# Nanobody variants against a DNA repair methyltransferase

A reactive cysteine, which accepts a methyl group from damaged DNA, marks the site examined here on the constitutive methylated-DNA--protein-cysteine methyltransferase of Eubacteriales. All structures and binding effects were computed, not measured.

Target sequence: MSNITFDMPIDRTVTVITDGRNITNIVFDMNIPDCPDPICEKAKEQFLAYFDGRLKKFSLPYDISGIGTPFFRSILTAVQKIPYGERVTYMQAAEMAGSKAVRACGSALKRNPLPILIPCHRIVPASGGIGCYMGTQGIDIKKFLLETEEKYK

Starting nanobody: QVQLVESGGGLVQAGGSLRLSCAASGFTVSDYHNAWYRQAPGKQRELVAAILLDGVTVYADFVKGRFTISRGNAKNTVYLQMNSLSVEDTAVYYCATVEILLNGDIIMYWGQGTQVTVSS

Predicted structure:
Amino acid sequence: MSNITFDMPIDRTVTVITDGRNITNIVFDMNIPDCPDPICEKAKEQFLAYFDGRLKKFSLPYDISGIGTPFFRSILTAVQKIPYGERVTYMQAAEMAGSKAVRACGSALKRNPLPILIPCHRIVPASGGIGCYMGTQGIDIKKFLLETEEKYK
Amino acid sequence: QVQLVESGGGLVQAGGSLRLSCAASGFTVSDYHNAWYRQAPGKQRELVAAILLDGVTVYADFVKGRFTISRGNAKNTVYLQMNSLSVEDTAVYYCATVEILLNGDIIMYWGQGTQVTVSS
């Protein structure tokens, strides 16, 4: 396993983890010490460009075909289709996955191993429009991603 | 109500072993990323090992092969098995858990720490 950690423009860190062929996990604020491979280096470059508004579509290797249940994969596949700078509700995301199970969709998104690459941040509550962050604590990553995409779309 | 309590630290001779435990309450450990960090005096806190919610394990280069992170789901506990300890492993060891909220927010919870001291 290889990994690289780098700063976001906000006071947070992101770590990209690879198995040597695919990115397997993206985590935040865990500050895993670097043990990079070429995929890690490419990922860091693209993520930094994305944070700066210079990149709207990633060209990084990952594969979800073998993870979780078929329902889990259908949710992640639906989320992959949400375009840069667009947002959908949890109900809409469930419908895109062929399901009426809105709460189960939300629970599946919590387990997304590849945030940003599989853009679960683009799924928002029906009651919250653009910038629907719940207070000042613990929501700054999603707020940053949505604001960056809104600014550069 | 979320609480992490470390135990199992202490004094050990170089080459010895310790098993650290992190008992969790208020949440289920297997639903989150869990990690062990350490901090030696005058040094920054550093990752030792992580177990992600999907079961993927990651180790800092300096501990890979000597330490093993695991979960005991029946006891709602995260473990760090530490073998072949050296004086450089002397530090306070902290359990941490990463909660991912339904809105995508990320919160990190910390235990109080347990001292590990390795004598030569």
């Amino acid at each position: 396993m290889s990994n690289i950690t780098f700063d976001m423009p906000i006071d947070r860190t992101v770590t990209v983890i690879t198995d040597g062929r695919n990115i397997t996990n993206i985590v935040f604020d865990m500050n895993i010490p670097d043990c990079p491979d070429p995929i890690c280096e490419k990922a860091k470059e693209q993520f930094l460009a994305y944070f700066d508004g210079r990149l709207k579509k990633f060209s990084l290797p990952y594969d979800i075909s073998g993870i979780g249940t078929p329902f889990f994969r259908s949710i992640l596949t639906a989320v992959q289709k949400i375009p840069y700078g667009e947002r959908v509700t949890y109900m809409q995301a469930a419908e895109m996955a062929g399901s009426k199970a809105v709460r189960a969709c939300g629970s599946a998104l919590k387990r997304n191993p590849l945030p940003i690459l599989i853009p679960c941040h683009r799924i928002v509550p029906a009651s919250g429009g653009i910038g629907c962050y719940m207070g000042t604590q613990g929501i700054d990553i999603k707020k940053f991603l949505l604001e960056t995409e809104e600014k550069y779309k | 109500q979320v609480q992490l309590v470390e135990s199992g630290g202490g004094l050990v001779q170089a080459g010895g072993s310790l098993r650290l435990s992190c008992a969790a309450s208020g949440f289920t450990v297997s639903d989150y990323h869990n990690a062990w960090y350490r901090q030696a005096p005058g040094k920054q806190r550093e990752l030792v090992a992580a177990i992600l919610l999907d079961g993927v394990t990651v180790y800092a280069d300096f501990v890979k092969g000597r330490f093993t992170i695991s979960r005991g789901n029946a006891k709602n506990t995260v473990y760090l098995q530490m073998n072949s300890l050296s004086v450089e492993d002397t530090a306070v060891y902290y359990c941490a858990t990463v909660e991912i909220l339904l809105n995508g927010d990320i919160i990190m919870y910390w235990g109080q720490g347990t001292q590990v001291t390795v004598s030569s």

Residues were numbered sequentially along each chain, without an antibody scheme. Initially, the binder's His33, Tyr37, Leu52, Val98 and Met108 surrounded target Met30, while CDR3 reached toward target Tyr90 and Ile141. Each trial mutated the best design so far, the incumbent, and was compared with it.

## The Met30 patch and neighbouring CDR3

Ala50Phe enlarged a CDR2 residue that only grazed target Met30. Predicted binding was far weaker. The variant could not be placed reliably, perhaps because there was no room for a ring.

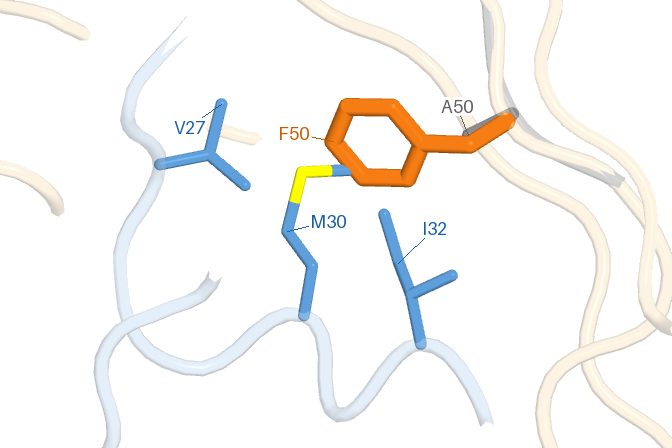
Ala50Phe laid onto the earlier pose, with the old side chain gray, the new one orange, and target Val27, Met30 and Ile32 blue. Dashes in these pictures mark polar contacts in a single prediction; a bond that most other predictions lack is treated as absent in the text.

In CDR3, Ile106Leu reshaped a side chain lying against target Phe28 and Ile141. Predicted binding hardly changed, and the incumbent stayed. Leucine kept both contacts and added target Asp29, suggesting that branching mattered little.

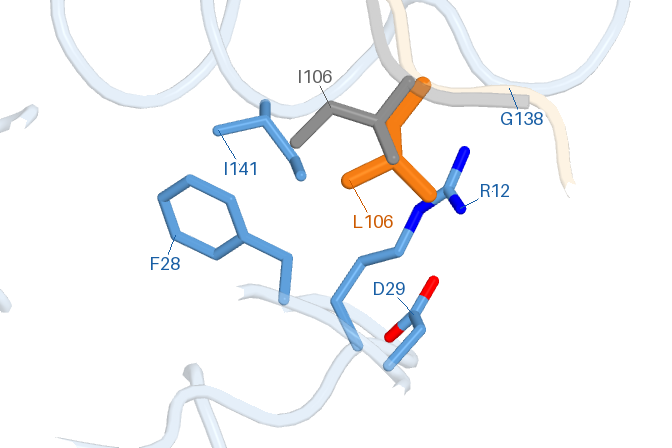
Ile106Leu with target Phe28, Asp29 and Ile141.

Leu102Phe+Asn103Arg replaced a leucine whose backbone hydrogen-bonded to target Tyr90 and an asparagine that brushed target Lys142. The pair was predicted to destabilize the complex. Phenylalanine met target Tyr90 and Gly106, and arginine target Pro125 and Gly131, but this packing may not have repaid the lost hydrogen bond.

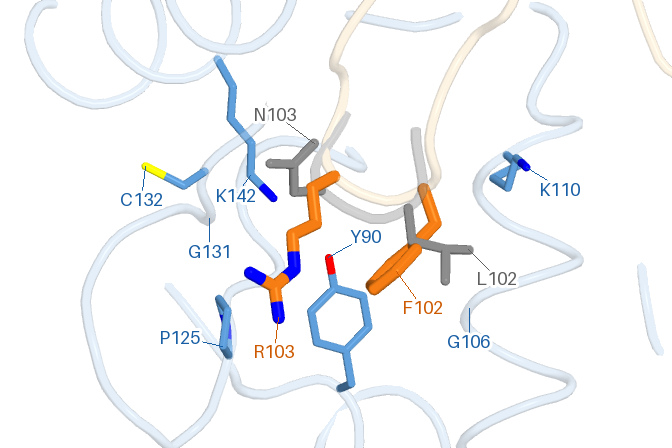
Leu102Phe+Asn103Arg with target Tyr90, Gly106, Pro125 and Gly131.

Ile106Arg put a charge where isoleucine touched target Phe28 and Ile141. Predicted binding was stronger, and the variant became the incumbent. Arginine still rested on Phe28, probably through its aliphatic stem, while its backbone gained a potentially helpful hydrogen bond to target Arg12.

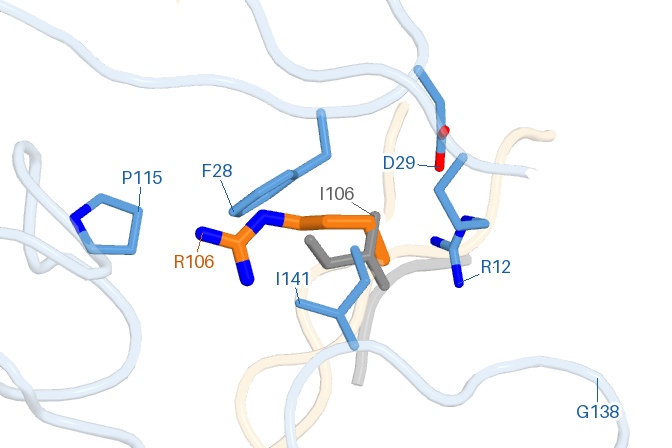
Ile106Arg with target Arg12, Phe28 and Ile141.

## The base of CDR3

Val98Trp+Asn103Gln altered the valine against target Met30 and the asparagine near target Lys142. Weaker predicted binding followed. Tryptophan hydrogen-bonded to the target backbone at Phe28 and Asp29, and glutamine to target Tyr90 and Lys142, but binder Arg106 lost its bond to target Arg12. Accommodating the extra bulk may have offset the new bonds.

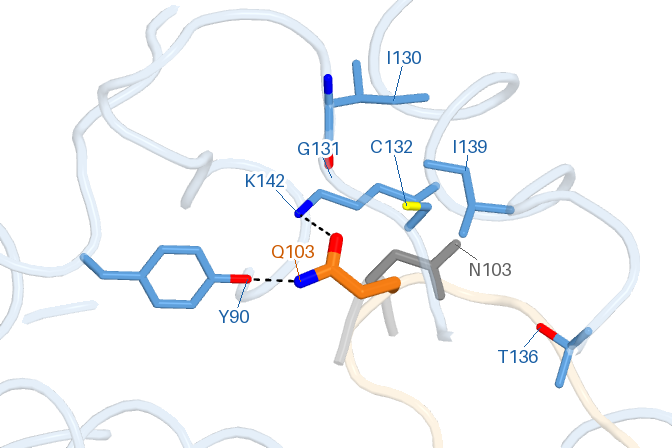
Asn103Gln with target Tyr90 and Lys142.

Ile100Thr shortened a side chain that leaned on target Lys110. The mutation was predicted to destabilize the complex. The pose shifted, threonine met target Gln137, and binder Val98 left target Met30, suggesting that isoleucine had helped position the loop.

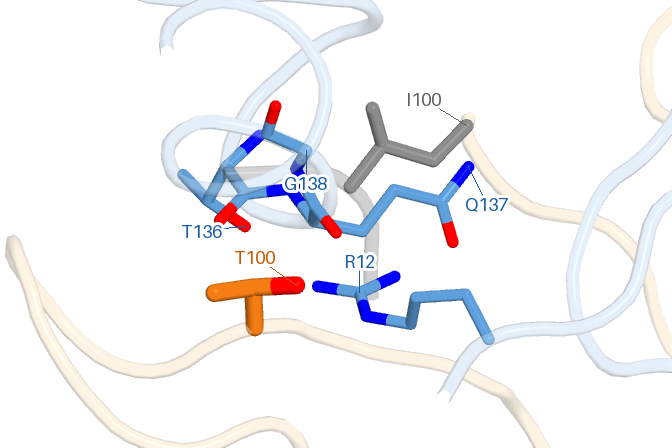
Ile100Thr, with the old binder laid onto the new pose, near target Arg12 and Gln137.

Asp31Asn+Val98Leu changed a CDR1 aspartate salt-bridged to target Arg111, along with the valine on target Met30. Predicted binding weakened. Asparagine kept only a hydrogen bond to Arg111, and leucine scarcely reached target Phe28; either mutation could have been responsible.

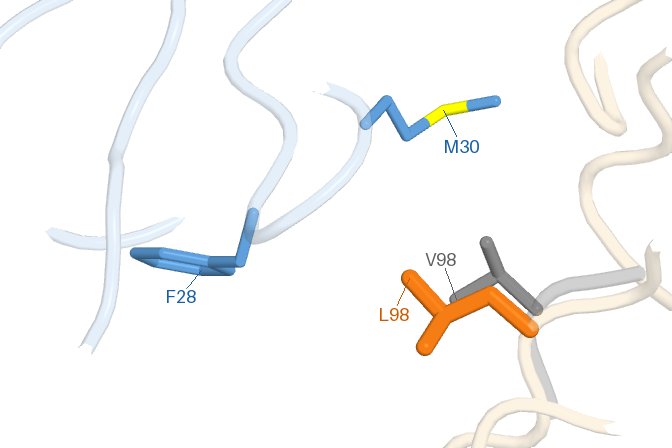
Val98Leu with target Phe28 and Met30.

Val98Phe+Asn103Tyr introduced rings at the positions beside target Met30 and Lys142. The modelled complex was less stable. Phenylalanine lay on target Asp29 and Met30, and tyrosine on target Tyr90. Binder Arg106, however, left target Phe28 and traded its bond with target Arg12 for a probably repulsive approach of like charges.

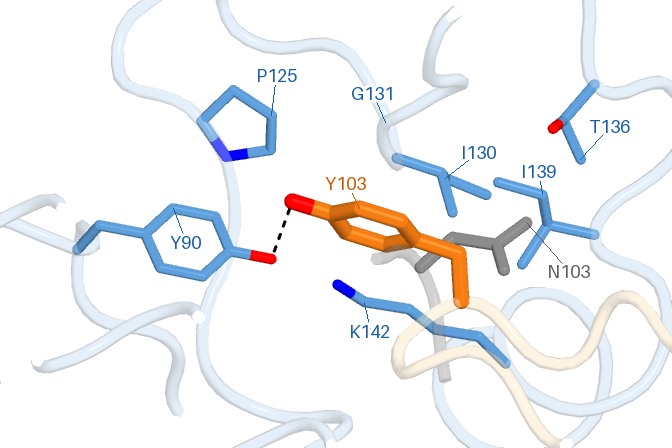
Asn103Tyr with target Tyr90 and Lys142.

## Polar contacts of CDR2 and CDR3

Asp54Leu replaced the CDR2 aspartate that hydrogen-bonded to target Asn25. Binding was predicted to be weaker. Leucine reached target Ile67 and Pro113, but nonpolar packing apparently made a poor substitute for the carboxylate.

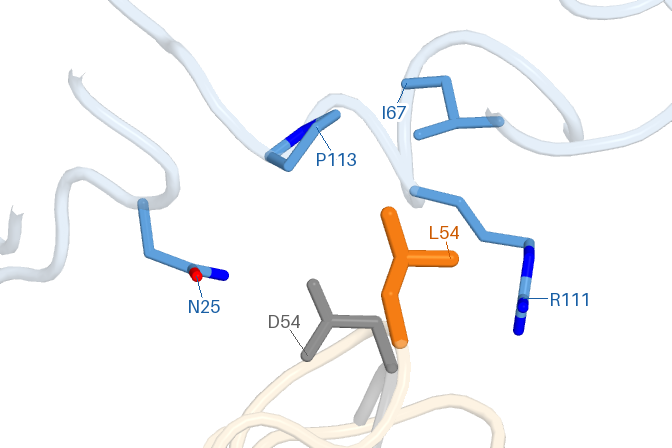
Asp54Leu with target Asn25, Ile67 and Pro113.

Asp105Ile exchanged an aspartate that formed a salt bridge with target Arg12, lay along target Ile139 to Ile141 and hydrogen-bonded to the Ile141 backbone. It was predicted to destabilize the complex. Isoleucine retained only contact with target Asp140, consistent with a need for polar bonding here.

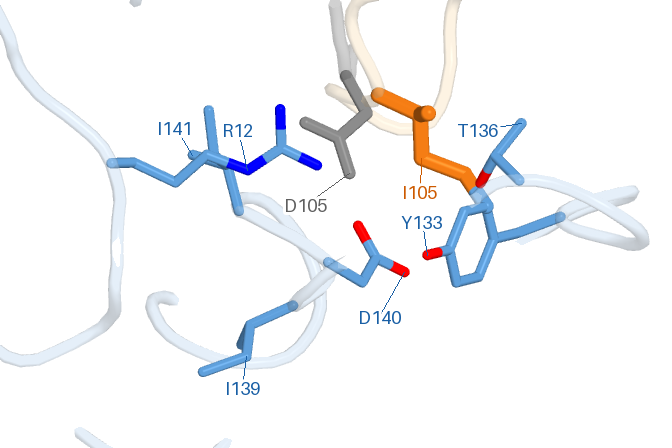
Asp105Ile with target Arg12, Ile139, Asp140 and Ile141.

Asp105Met placed a flexible chain at the same contact with target Arg12 and Ile141. Predicted binding was again weaker. Methionine merely skimmed target Gly138, Asp140 and Ile141, so flexibility seemed unable to make up for the missing carboxylate.

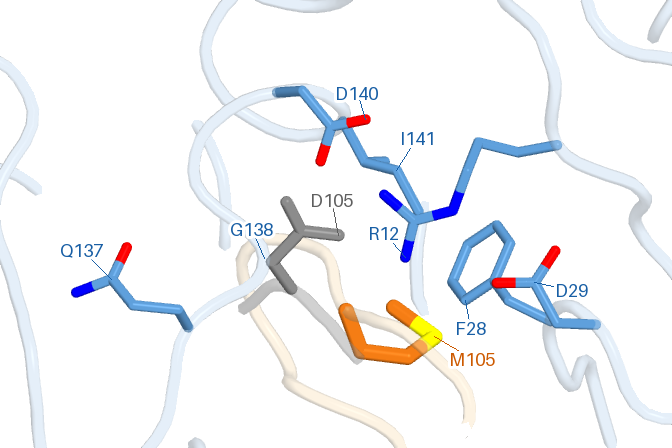
Asp105Met with target Arg12, Gly138, Asp140 and Ile141.

Val98Gln substituted an amide for the valine touching target Met30. It was predicted to stabilize the complex and joined Arg106 in the incumbent. Glutamine hydrogen-bonded to the backbone of target Phe28, and binder Val56 gained contact with target Asn25. Tryptophan had also made the Phe28 bond, so glutamine's advantage may have been making it with less bulk.

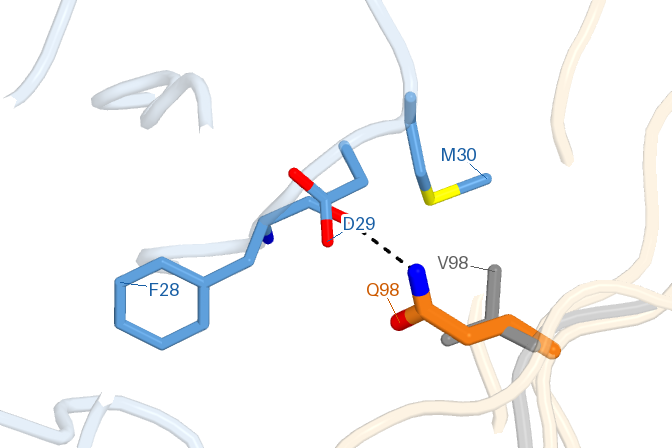
Val98Gln with target Phe28, Asp29 and Met30.

Asp54Phe+Gln98Leu changed the side chains bonded to target Asn25 and the target Phe28 backbone. Predicted binding became much weaker. Phenylalanine settled among target Ile67, Phe72, Arg111 and Pro113, while leucine hardly met Phe28. Both side-chain hydrogen bonds disappeared, as did the salt bridge from binder Asp105 to target Arg12, and these losses probably compounded.

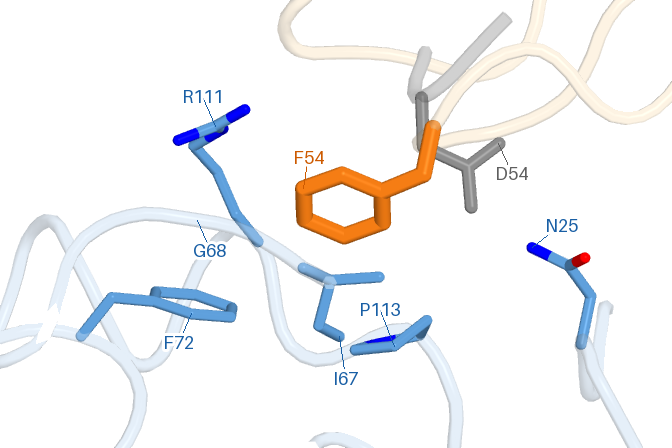
Asp54Phe with target Asn25, Ile67, Phe72, Arg111 and Pro113.

## The CDR3 tip

Leu102Asp+Gly104Val replaced a leucine that touched target Lys110 and bonded through its backbone to target Tyr90, and a glycine without a consistent partner. Together they were predicted to stabilize the complex, and both were carried forward. Asp102 lay against target Lys142, bonding to it through its own backbone, while Val104 met target Cys120, His121 and Ile141. Binder Asn103 gained bonds to target Tyr90 and the Cys120 backbone, although binder Asp105 lost its salt bridge. The tip seemed better seated, but neither mutation could be credited alone.

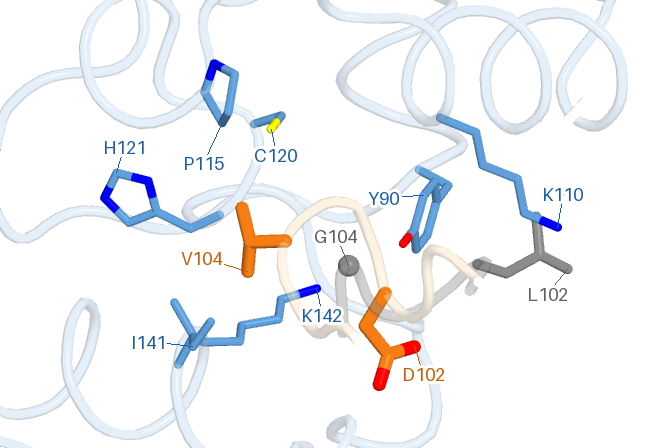
Leu102Asp+Gly104Val with target Cys120, His121, Ile141 and Lys142.

Asp105Phe altered the aspartate that now touched target Ile139 and hydrogen-bonded to the backbone of target Asp140, Ile141 and Lys142. The complex was predicted to be greatly destabilized. Phenylalanine met target Cys132 and Lys142, and binder residues 102, 103 and 106 lost hydrogen bonds. Aspartate had probably anchored the tip by capping the exposed backbone amides at the start of a target helix.

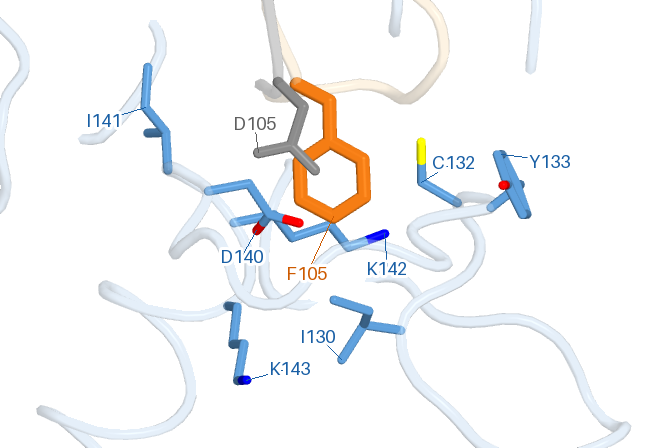
Asp105Phe with target Cys132, Asp140, Ile141 and Lys142.

Asp54Thr+Asp102Leu exchanged the aspartates contacting target Asn25 and Lys142. Predicted binding was weaker. Both hydrogen bonds survived, and leucine reached target Gly131 and Ile139, but binder Arg106 lost a backbone-to-backbone bond with target Gly138. That loss, or the removal of negative charge, may have been the cause.

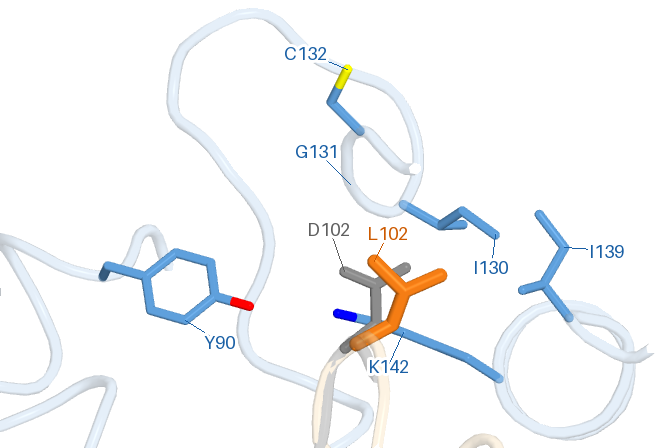
Asp102Leu with target Gly131, Ile139 and Lys142.

Ile107Leu modified a residue in marginal contact with target Gln137. Predicted stability was essentially unchanged, so the incumbent remained. Leucine rested on target Ile139, apparently a contact of little consequence.

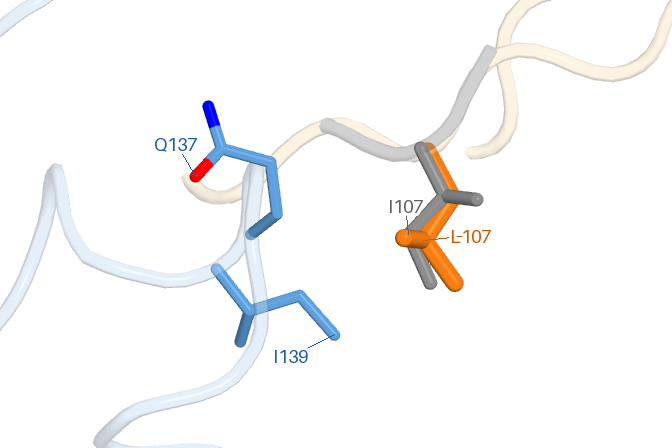
Ile107Leu with target Gln137 and Ile139.

Asn103Gly removed the side chain bonded to target Tyr90 and the backbone of target Cys120. Predicted binding stayed about the same, and asparagine was retained. Glycine only brushed target Leu109, Lys110, Pro115 and Cys120, and binder Asp102 lost its bond to target Lys142. The contacts did not explain this tolerance.

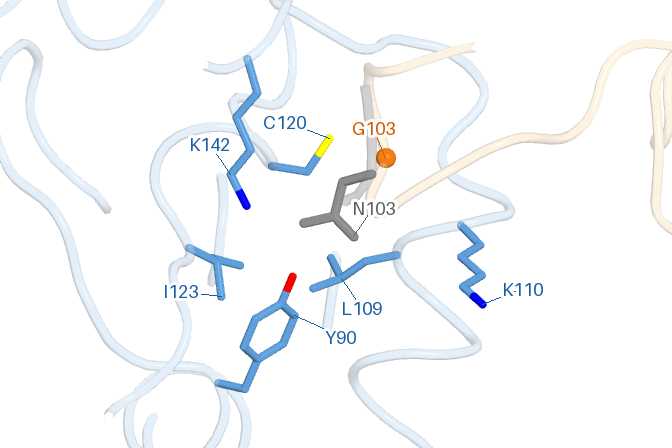
Asn103Gly with target Tyr90, Leu109, Lys110 and Cys120.

## The interface as a whole

The best design carried Val98Gln+Leu102Asp+Gly104Val+Ile106Arg. Its interface was modelled confidently, and its predicted binding was far stronger than that of the starting nanobody.

Final sequence: QVQLVESGGGLVQAGGSLRLSCAASGFTVSDYHNAWYRQAPGKQRELVAAILLDGVTVYADFVKGRFTISRGNAKNTVYLQMNSLSVEDTAVYYCATQEILDNVDRIMYWGQGTQVTVSS

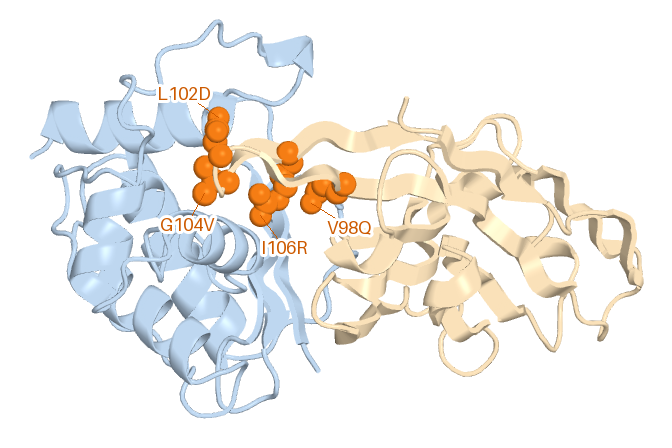
The final complex, with the target pale blue, the binder pale orange and side chains differing from the start as orange spheres.

The predictions favored a binder that covered the target's hydrophobic Val27, Met30 and Ile32 while CDR3 engaged exposed target backbone. Binder His33, Tyr37, Leu47, Leu52 and Val58 supplied that cover, although none was varied. In CDR3, the preferred residues were aspartate at 105 for the start of the target helix, glutamine at 98 for the target Phe28 backbone, arginine at 106 against Phe28, and isoleucine at 100. Aspartate at 102 and valine at 104 were favored as a pair, beside target Lys142 and Cys120. Elsewhere, the predictions preferred a small residue at 50 and aspartate at 54, with less direct support for the salt bridge from binder Asp31 to target Arg111.

Glycine at 103 and leucine at 107 were tolerated. The predictions disfavored a ring at 50, hydrophobic replacements at 54 or 105, and every combination carrying a larger hydrophobic residue at 98. Added packing generally failed to compensate for losing a well-placed polar group.